The starting design was an 88-residue helical minibinder modelled against ribonuclease H from the Parcubacteria group.

Target sequence: MSITIFTDGSSKGNPGPGGWGAIVAYTDKVVELGGREEHTTNNRMELSAAIYAIESLKQSEVATIYSDSTYVVKGITEWIHGWHRNNWKTAGKKPVENKDLWLRLFDAIQNKDLKWKVIPGHAGIHANERCDEIATSFADNLLPVLYDGSRAGYTTKLEVNG

Starting binder sequence: MSELSRRIIEEAKARYAASGGDTNAYLFKLEEELQALMEGQEPNEELDRLASEFEMVAYQALPEGGSSPEEDAEFDRLEAEMLALLAQ

The predicted pose of the binder on its target:
């Protein structure tokens, strides 16, 4: 059984108020997640969306994660193991930016079978647009209603191709 | 830092500035320039790893003010290794 996850983050400045949103779609149910941070960045909100979505999974679950953040996807699929081996230092001998969140993400992915895919942002992918709506609503200090119910009752299209 | 590495990073920084500071625009441009460098090559895992590492260092050096001496040395090392593989 494969779980489908969409994530997105937003901030009103770097730094500034921000929000994150995620959709976790199981075979028979869908759960929307989201949150606000008062003083944050886009990249931190993108990371937070992925972290919380993955932490909501049980161990040994199989999921595909769609993100419009090249930073998150390249970091987790290409850079993170090198950062771990190098004690989380850059070539410049400084801590890797957002190390706190990268460490949390690294821990969250353990014992799960995850595939990561980059999707274009603002390109008509309905689930990505819904995650953006959740993230932006939280960044605007609004209280969006988050879905938690049957997949049959969920109205946002989950197809990546349209 | 060599002329090749400087050109790649300057092109990506120009795209970054034109986008209003979009990290995705920066990374897409870096990948585009690196793929152009490797154009015509058969798939090569070591080249791909070196290119990914170059992107990482370039991203970590991104904020204004240019790269540190340590980052410049890393760019030089990565470029030399990539060029050596491309010359095979």
């Amino acid at each position: 059984m494969s779980i489908t996850i969409f994530t997105d983050g937003s901030s009103k400045g770097n730094p500034g108020p921000g929000g994150w949103g995620a959709i976790v779609a199981y075979t028979d149910k869908v759960v929307e997640l989201g949150g606000r941070e008062e003083h944050t960045t886009n990249n931190r909100m993108e990371l937070s969306a992925a972290i919380y979505a993955i932490e909501s999974l049980k161990q040994s679950e199989v999921a595909t994660i769609y993100s419009d953040s090249t930073y998150v996807v390249k970091g987790i699929t290409e850079w993170i193991h090198g950062w771990h081996r190098n004690n989380w230092k850059t070539a410049g001998k400084k801590p890797v930016e957002n190390k706190d969140l990268w460490l949390r993400l690294f821990d969250a992915i353990q014992n799960k079978d995850l595939k990561w895919k980059v999707i274009p942002g603002h390109a008509g992918i309905h689930a990505n647009e819904r995650c953006d709506e959740i993230a932006t609503s939280f960044a605007d200090n609004l209280l969006p209603v988050l879905y938690d119910g049957s997949r049959a009752g969920y109205t946002t299209k989950l197809e990546v191709n349209g | 830092m060599s002329e090749l590495s400087r050109r790649i990073i300057e092109e990506a920084k120009a795209r970054y500035a034109a986008s209003g500071g979009d990290t995705n625009a920066y990374l897409f441009k870096l990948e585009e320039e690196l793929q152009a460098l490797m154009e015509g090559q058969e798939p090569n895992e070591e080249l791909d790893r070196l290119a990914s590492e170059f992107e990482m260092v370039a991203y970590q050096a991104l904020p204004e003010g240019g790269s540190s001496p340590e980052e410049d040395a890393e760019f030089d090392r990565l470029e030399a290794e990539m060029l050596a593989l491309l010359a095979q």

On the binder's second helix, Asn24 hydrogen-bonded to the target backbone, Leu27 lay against target Thr70, Tyr71 and Trp79, and Glu31 paired with target Lys74. The third helix ran across target Trp79 and Trp83 toward the loop holding Thr90 and Glu97, and the fourth reached Ala91 of the same target loop. All structures and outcomes described here were computed by a model, and none was tested experimentally.

## Variant 1: positions 31 and 52

The binder received aspartate in place of Glu31, which formed a salt bridge with target Lys74, and asparagine in place of Ser52, which hydrogen-bonded to target Glu78 and Trp79. For this variant, predicted binding deteriorated relative to the start. Asp31 kept the salt bridge, but Asn52 lost the Glu78 bond and the backbone bond with Trp79, retaining its other bond to that tryptophan. Serine may have fitted better, although neither replacement was tried alone.

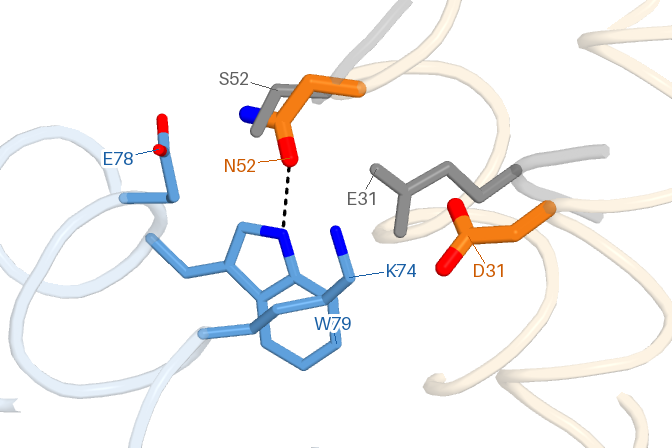
Aspartate in place of Glu31 and asparagine in place of Ser52, with old side chains gray, new ones orange, and target Lys74, Glu78 and Trp79 blue. Dashes in these pictures mark polar contacts in a single prediction; the text goes by what most predictions agree on, which may be fewer bonds.

## Variant 2: positions 27 and 68

Serine went in place of binder Leu27, which rested on target Thr70, Tyr71 and Trp79, and arginine in place of binder Ser68, a loop residue without a lasting target contact. The pair amounted to a large downgrade in predicted binding. The binder could no longer be placed reliably. Removing leucine from an aromatic patch seemed the likelier cause, though the arginine may have contributed.

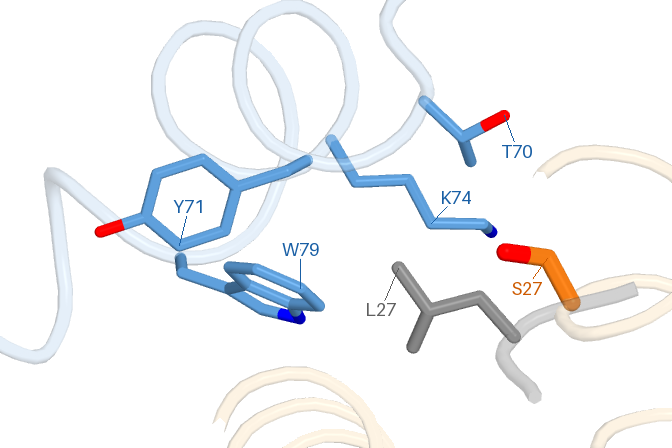
Serine in place of Leu27, with target Thr70, Tyr71, Lys74 and Trp79.

## Variant 3: positions 24 and 31

This binder had methionine in place of Asn24 and proline in place of Glu31. The old residues had engaged the backbone of target Asp68 and Thr70 and the charge of target Lys74, respectively. The prediction read as a loss in affinity, and no dependable pose emerged. Methionine lacks asparagine's hydrogen-bonding amide, and proline removes a charge while straining a helix, so either could have been responsible.

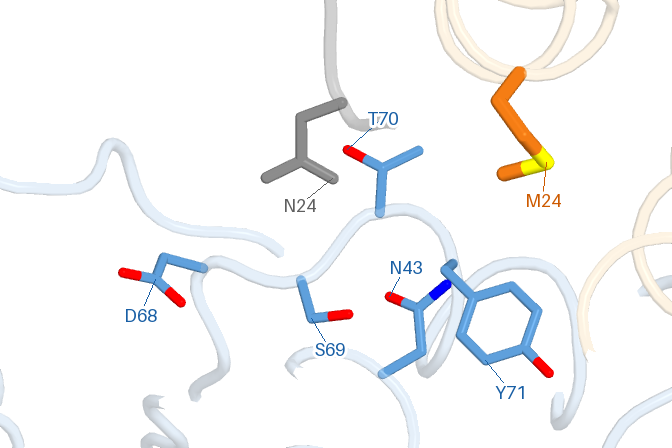
Methionine in place of Asn24, overlaid on the earlier pose, with target Asn43, Asp68, Ser69, Thr70 and Tyr71.

## Variant 4: positions 70 and 74

Lysines went in place of binder Glu70, which grazed target Ala91 and Gly92, and binder Glu74, which leaned on that alanine. With both replacements, binding was expected to weaken. The binder's Lys70 reached target Lys93, while its Lys74 almost left target Ala91. Reversing two charges probably suited this target loop poorly, since it already carried Lys93 and Lys94.

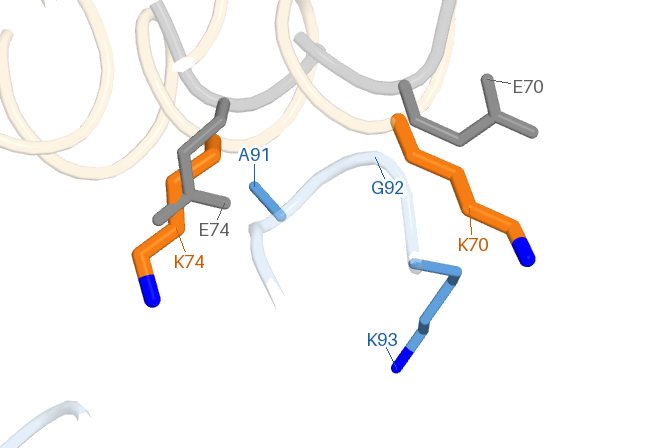
Lysines in place of Glu70 and Glu74, with target Ala91, Gly92 and Lys93.

## Variant 5: position 24

Proline in place of binder Asn24 removed the side chain that bonded to the backbone of target Asp68 and Thr70. This counted as a severe downgrade to modelled binding, with no trustworthy placement of the binder. Proline's ring cannot make those hydrogen bonds, and it may also have distorted the binder's second helix.

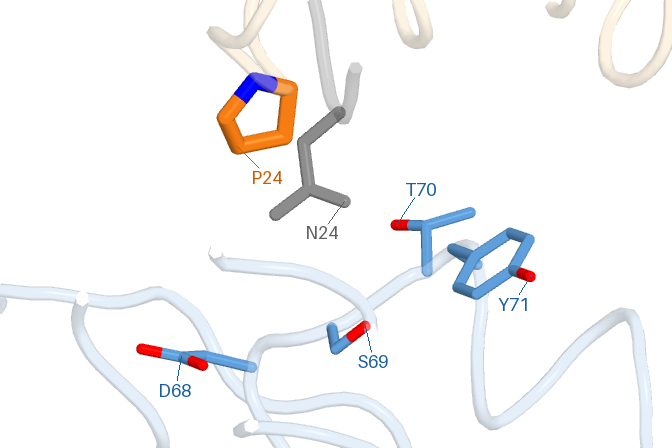
Proline in place of Asn24, overlaid on the earlier pose, with target Asp68, Ser69, Thr70 and Tyr71.

## Variant 6: position 23

Asparagine went in place of binder Thr23, which lightly brushed target Asn43 and Tyr71. The computed result was a probable loss in affinity. Asn23 kept only the faint contact with target Asn43, a difference too small to explain the outcome.

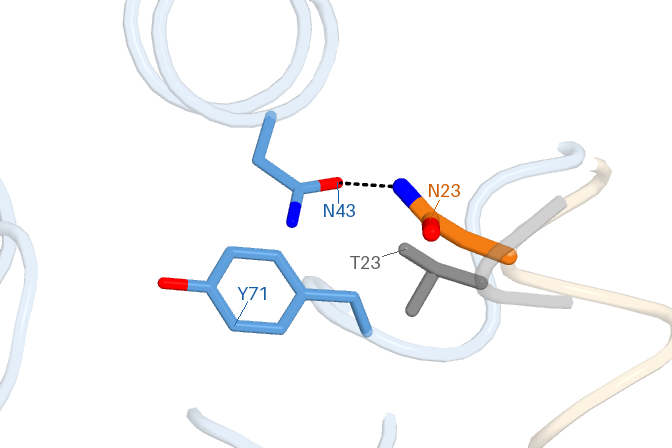
Asparagine in place of Thr23, with target Asn43 and Tyr71.

## Variant 7: position 27

Isoleucine went in place of binder Leu27, the residue covering target Thr70, Tyr71 and Trp79. For this variant, predicted binding persisted about unchanged, and leucine was retained. Ile27 lay against target Thr70 and Lys74, away from the aromatic rings, while binder Val57 gained a contact with target Ala91. A hydrophobic side chain of equal size was apparently tolerated despite packing differently.

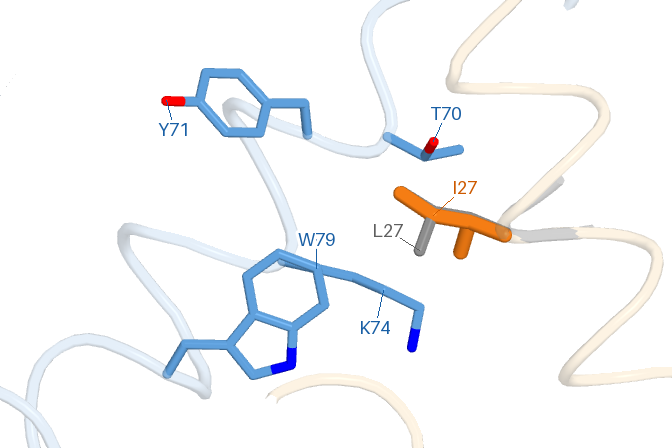
Isoleucine in place of Leu27, with target Thr70, Tyr71, Lys74 and Trp79.

## Variant 8: position 27

Lysine in place of binder Leu27 altered the same contact with target Thr70, Tyr71 and Trp79. It was a major downgrade to expected binding, and the model found no convincing pose. Partly burying a positive charge close to target Lys74 was probably costly. Together with the serine and isoleucine variants, this suggested a need for nonpolar bulk.

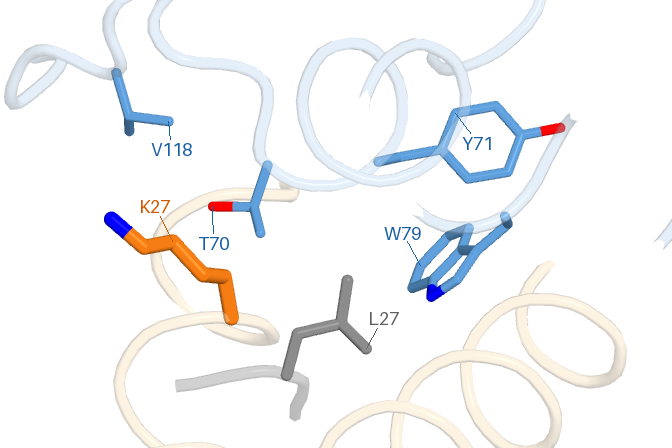
Lysine in place of Leu27, with target Thr70, Tyr71, Trp79 and Val118.

## Variant 9: position 63

Methionine went in place of binder Pro63, a third-helix residue with no consistent target contact. The prediction pointed to a gain in affinity, making this the best design so far. Met63 settled against target Glu97, and binder Glu70 against target Ala91. The longer side chain probably reached surface that proline could not, and removing proline may also have eased the helix.

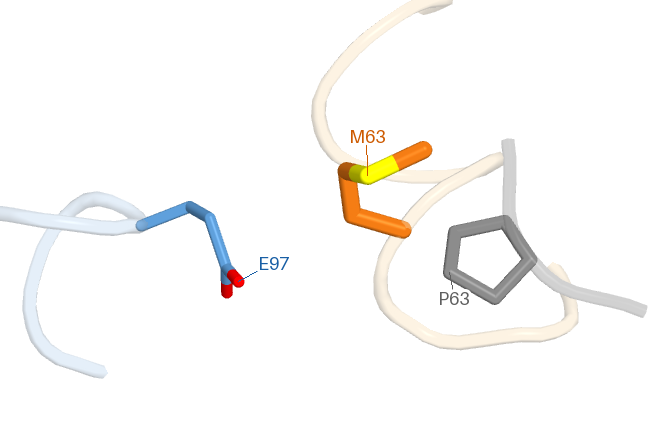
Methionine in place of Pro63, with target Glu97.

## Variant 10: position 24

Aspartate went in place of binder Asn24, which touched target Ser69 and Thr70 and bonded to the backbone of target Asp68 and Thr70. For this variant, modelled binding improved greatly, and the replacement was carried forward with Met63. Asp24 kept the packing but now bonded to the backbone of target Thr70 and Tyr71. These residues begin a helix, where free backbone NH groups favor a negative partner, so the carboxylate probably served as a cap.

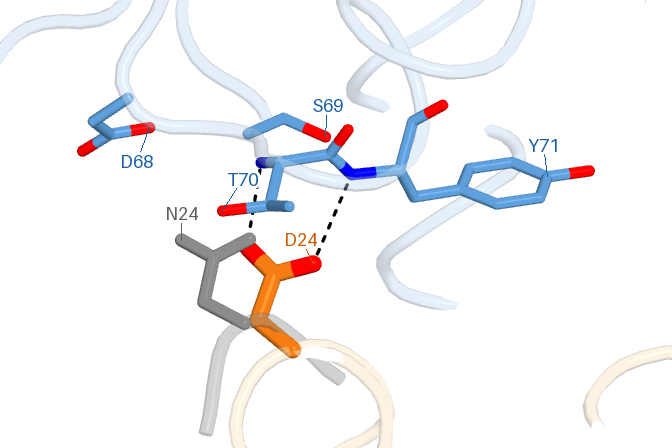
Aspartate in place of Asn24, with target Asp68, Ser69, Thr70 and Tyr71.

## Variant 11: position 56

Glutamate went in place of binder Met56, which lay across target Trp79 and Trp83. The replacement was roughly neutral for predicted binding, so the best design so far kept methionine. Glu56 touched both rings and added a hydrogen bond to Trp83. That bond may have just repaid the cost of drawing a charge partly out of water.

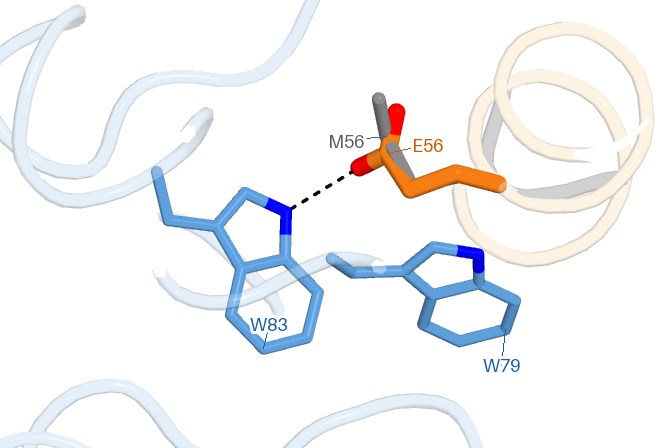
Glutamate in place of Met56, with target Trp79 and Trp83.

## Variant 12: position 59

Phenylalanine went in place of binder Tyr59, which by then rested on target Tyr71 and Glu97. The model indicated a probable gain in affinity, and the replacement was kept. Phe59 stayed on target Tyr71, while binder Gln60 picked up packing against target Glu97. The tyrosine no longer made its starting hydrogen bonds to target Asn43 and Glu97, so shedding an unpaired hydroxyl may have helped.

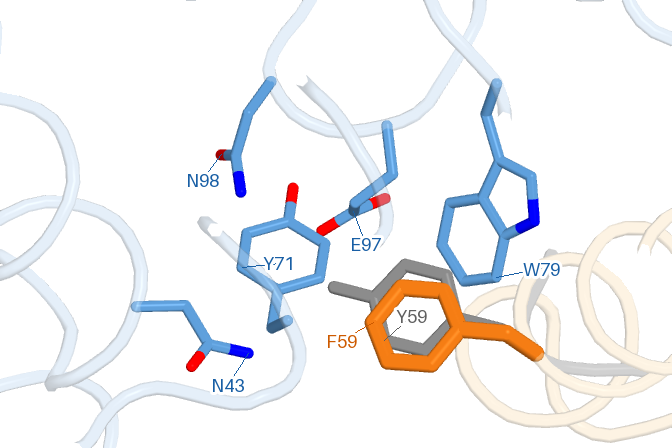
Phenylalanine in place of Tyr59, with target Asn43, Tyr71, Trp79, Glu97 and Asn98.

## Variant 13: positions 28 and 56

The binder received isoleucine in place of Phe28, which contacted target Thr70, and glutamate in place of Met56, which contacted target Trp79 and Trp83. Binding was predicted to improve, and both replacements entered the best design so far. Ile28 only skimmed Thr70, and Glu56 again hydrogen-bonded to Trp83. Binder Val57 and Glu71 met target Ala91, and binder Glu64 bonded to target Thr90. Glu56 alone had been neutral, but that was before Phe59 arrived, so the gain could have come from Ile28 or from the combination.

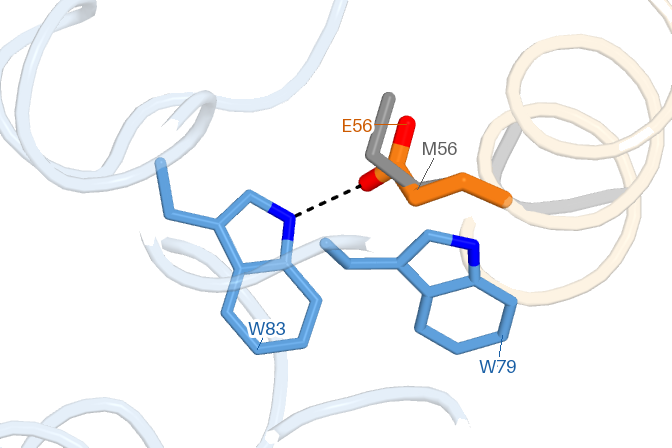
Glutamate in place of Met56, with target Trp79 and Trp83.

## Variant 14: position 74

Lysine went in place of binder Glu74, which sat against target Ala91, this time as the only replacement. It represented a steep downgrade in computed binding and left the binder's placement uncertain. As in variant 4, repulsion from target Lys93 and Lys94 was a plausible cause, though the contacts did not explain why the single replacement cost more than the earlier pair.

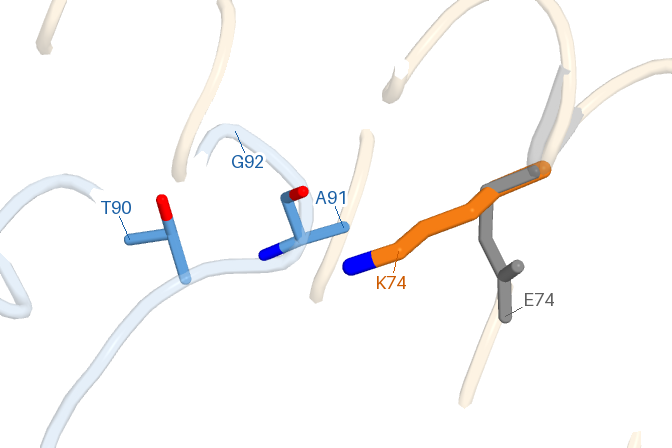
Lysine in place of Glu74, overlaid on the earlier pose, with target Thr90, Ala91 and Gly92.

## Variant 15: position 28

Leucine went in place of binder Ile28, which made only glancing contact with target Thr70. The prediction showed no real difference in affinity, and isoleucine stayed. Leu28 touched that threonine just as lightly, suggesting that branching mattered little at this edge of the interface.

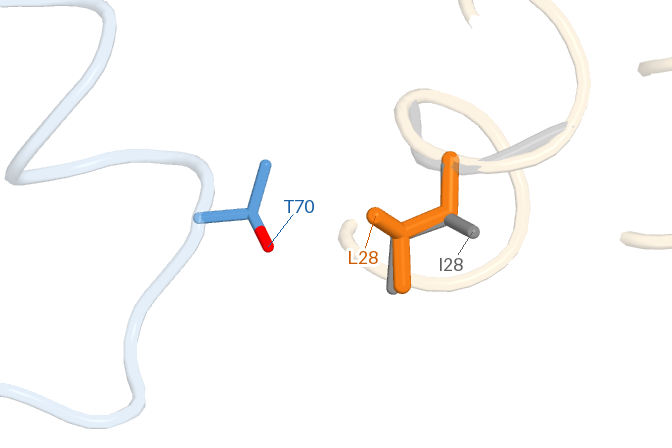
Leucine in place of Ile28, with target Thr70.

## Variant 16: position 57

Isoleucine went in place of binder Val57, which abutted target Ala91. For this variant, binding was expected to remain much the same, and valine was retained. Ile57 held the same contact, while binder Glu74 lost its own with Ala91. The extra carbon apparently found nothing more to cover.

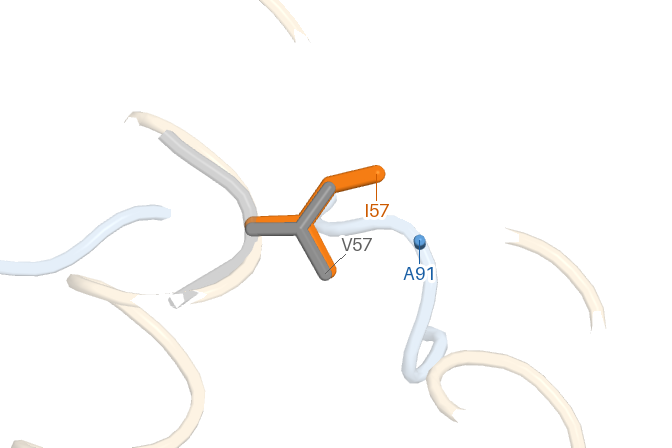
Isoleucine in place of Val57, with target Ala91.

## Variant 17: position 60

Arginine went in place of binder Gln60, which nestled against target Thr90 and Val96 and bonded to the backbone of target Glu97. This was a large downgrade to predicted binding. Arg60 kept only Thr90, the binder shifted, and its Val57, Phe59 and Glu64 lost contacts with the target loop. The longer, positive side chain probably could not fit where glutamine had.

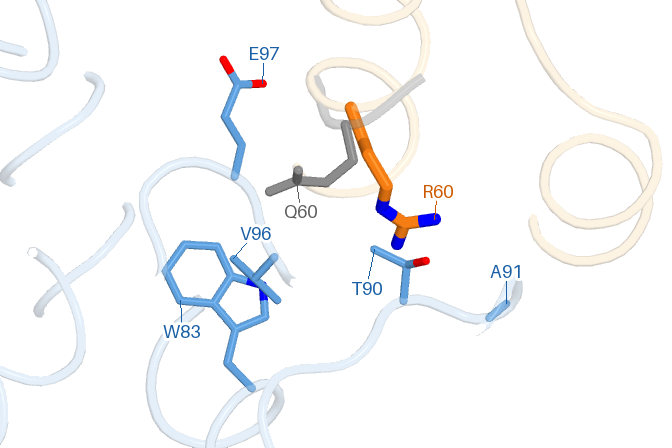
Arginine in place of Gln60, with target Trp83, Thr90, Ala91, Val96 and Glu97.

## Variant 18: position 56

Isoleucine went in place of binder Glu56, which touched target Trp79 and Trp83 and hydrogen-bonded to the latter. The modelled result was a heavy loss in affinity. Ile56 reached only Trp79, and binder Ser52 lost its bonds to that residue. Since methionine and glutamate had both served here, the position probably needed a long, unbranched stem more than hydrophobicity.

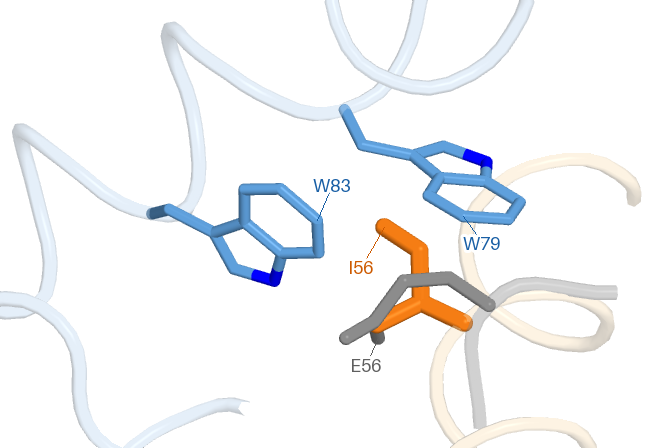
Isoleucine in place of Glu56, with target Trp79 and Trp83.

## The resulting design and the target's preferences

The best design overall was variant 13, predicted to bind far better than the start. It carried aspartate in place of Asn24, isoleucine in place of Phe28, glutamate in place of Met56, phenylalanine in place of Tyr59 and methionine in place of Pro63.

Final binder sequence: MSELSRRIIEEAKARYAASGGDTDAYLIKLEEELQALMEGQEPNEELDRLASEFEEVAFQALMEGGSSPEEDAEFDRLEAEMLALLAQ

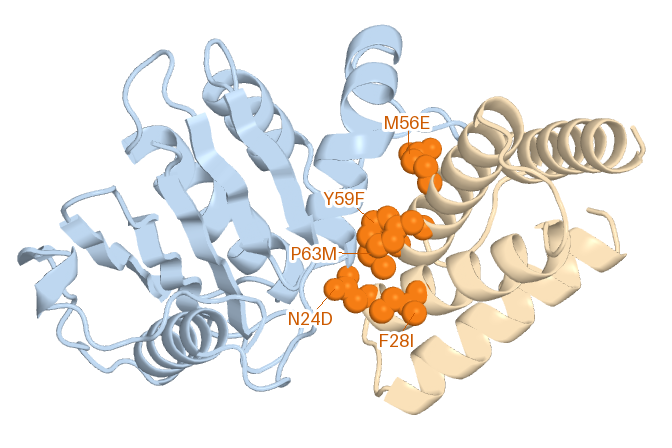
The final complex, with the target pale blue, the binder pale orange and side chains that differ from the start as orange spheres.

On the binder's second helix, the predictions favored aspartate at 24 to meet the backbone of target Thr70 and Tyr71, and leucine or isoleucine at 27. On the third, they favored glutamate or methionine at 56 to span target Trp79 and Trp83, phenylalanine at 59 against target Tyr71, and glutamine at 60 and methionine at 63 beside target Glu97. Binder Glu31 and Glu55 paired with target Lys74, and binder Ser52 bonded to target Glu78 and Trp79, although their individual contributions were never isolated. The fourth helix fared best when it stayed acidic beside the target's lysine-bearing loop.

The predictions argued against proline at binder position 24, lysine at 27 or 74, isoleucine at 56 and arginine at 60, and less strongly against asparagine at 23. Every variant that introduced lysine or arginine was predicted to bind more weakly, so added positive charge appeared best avoided on this face of the target.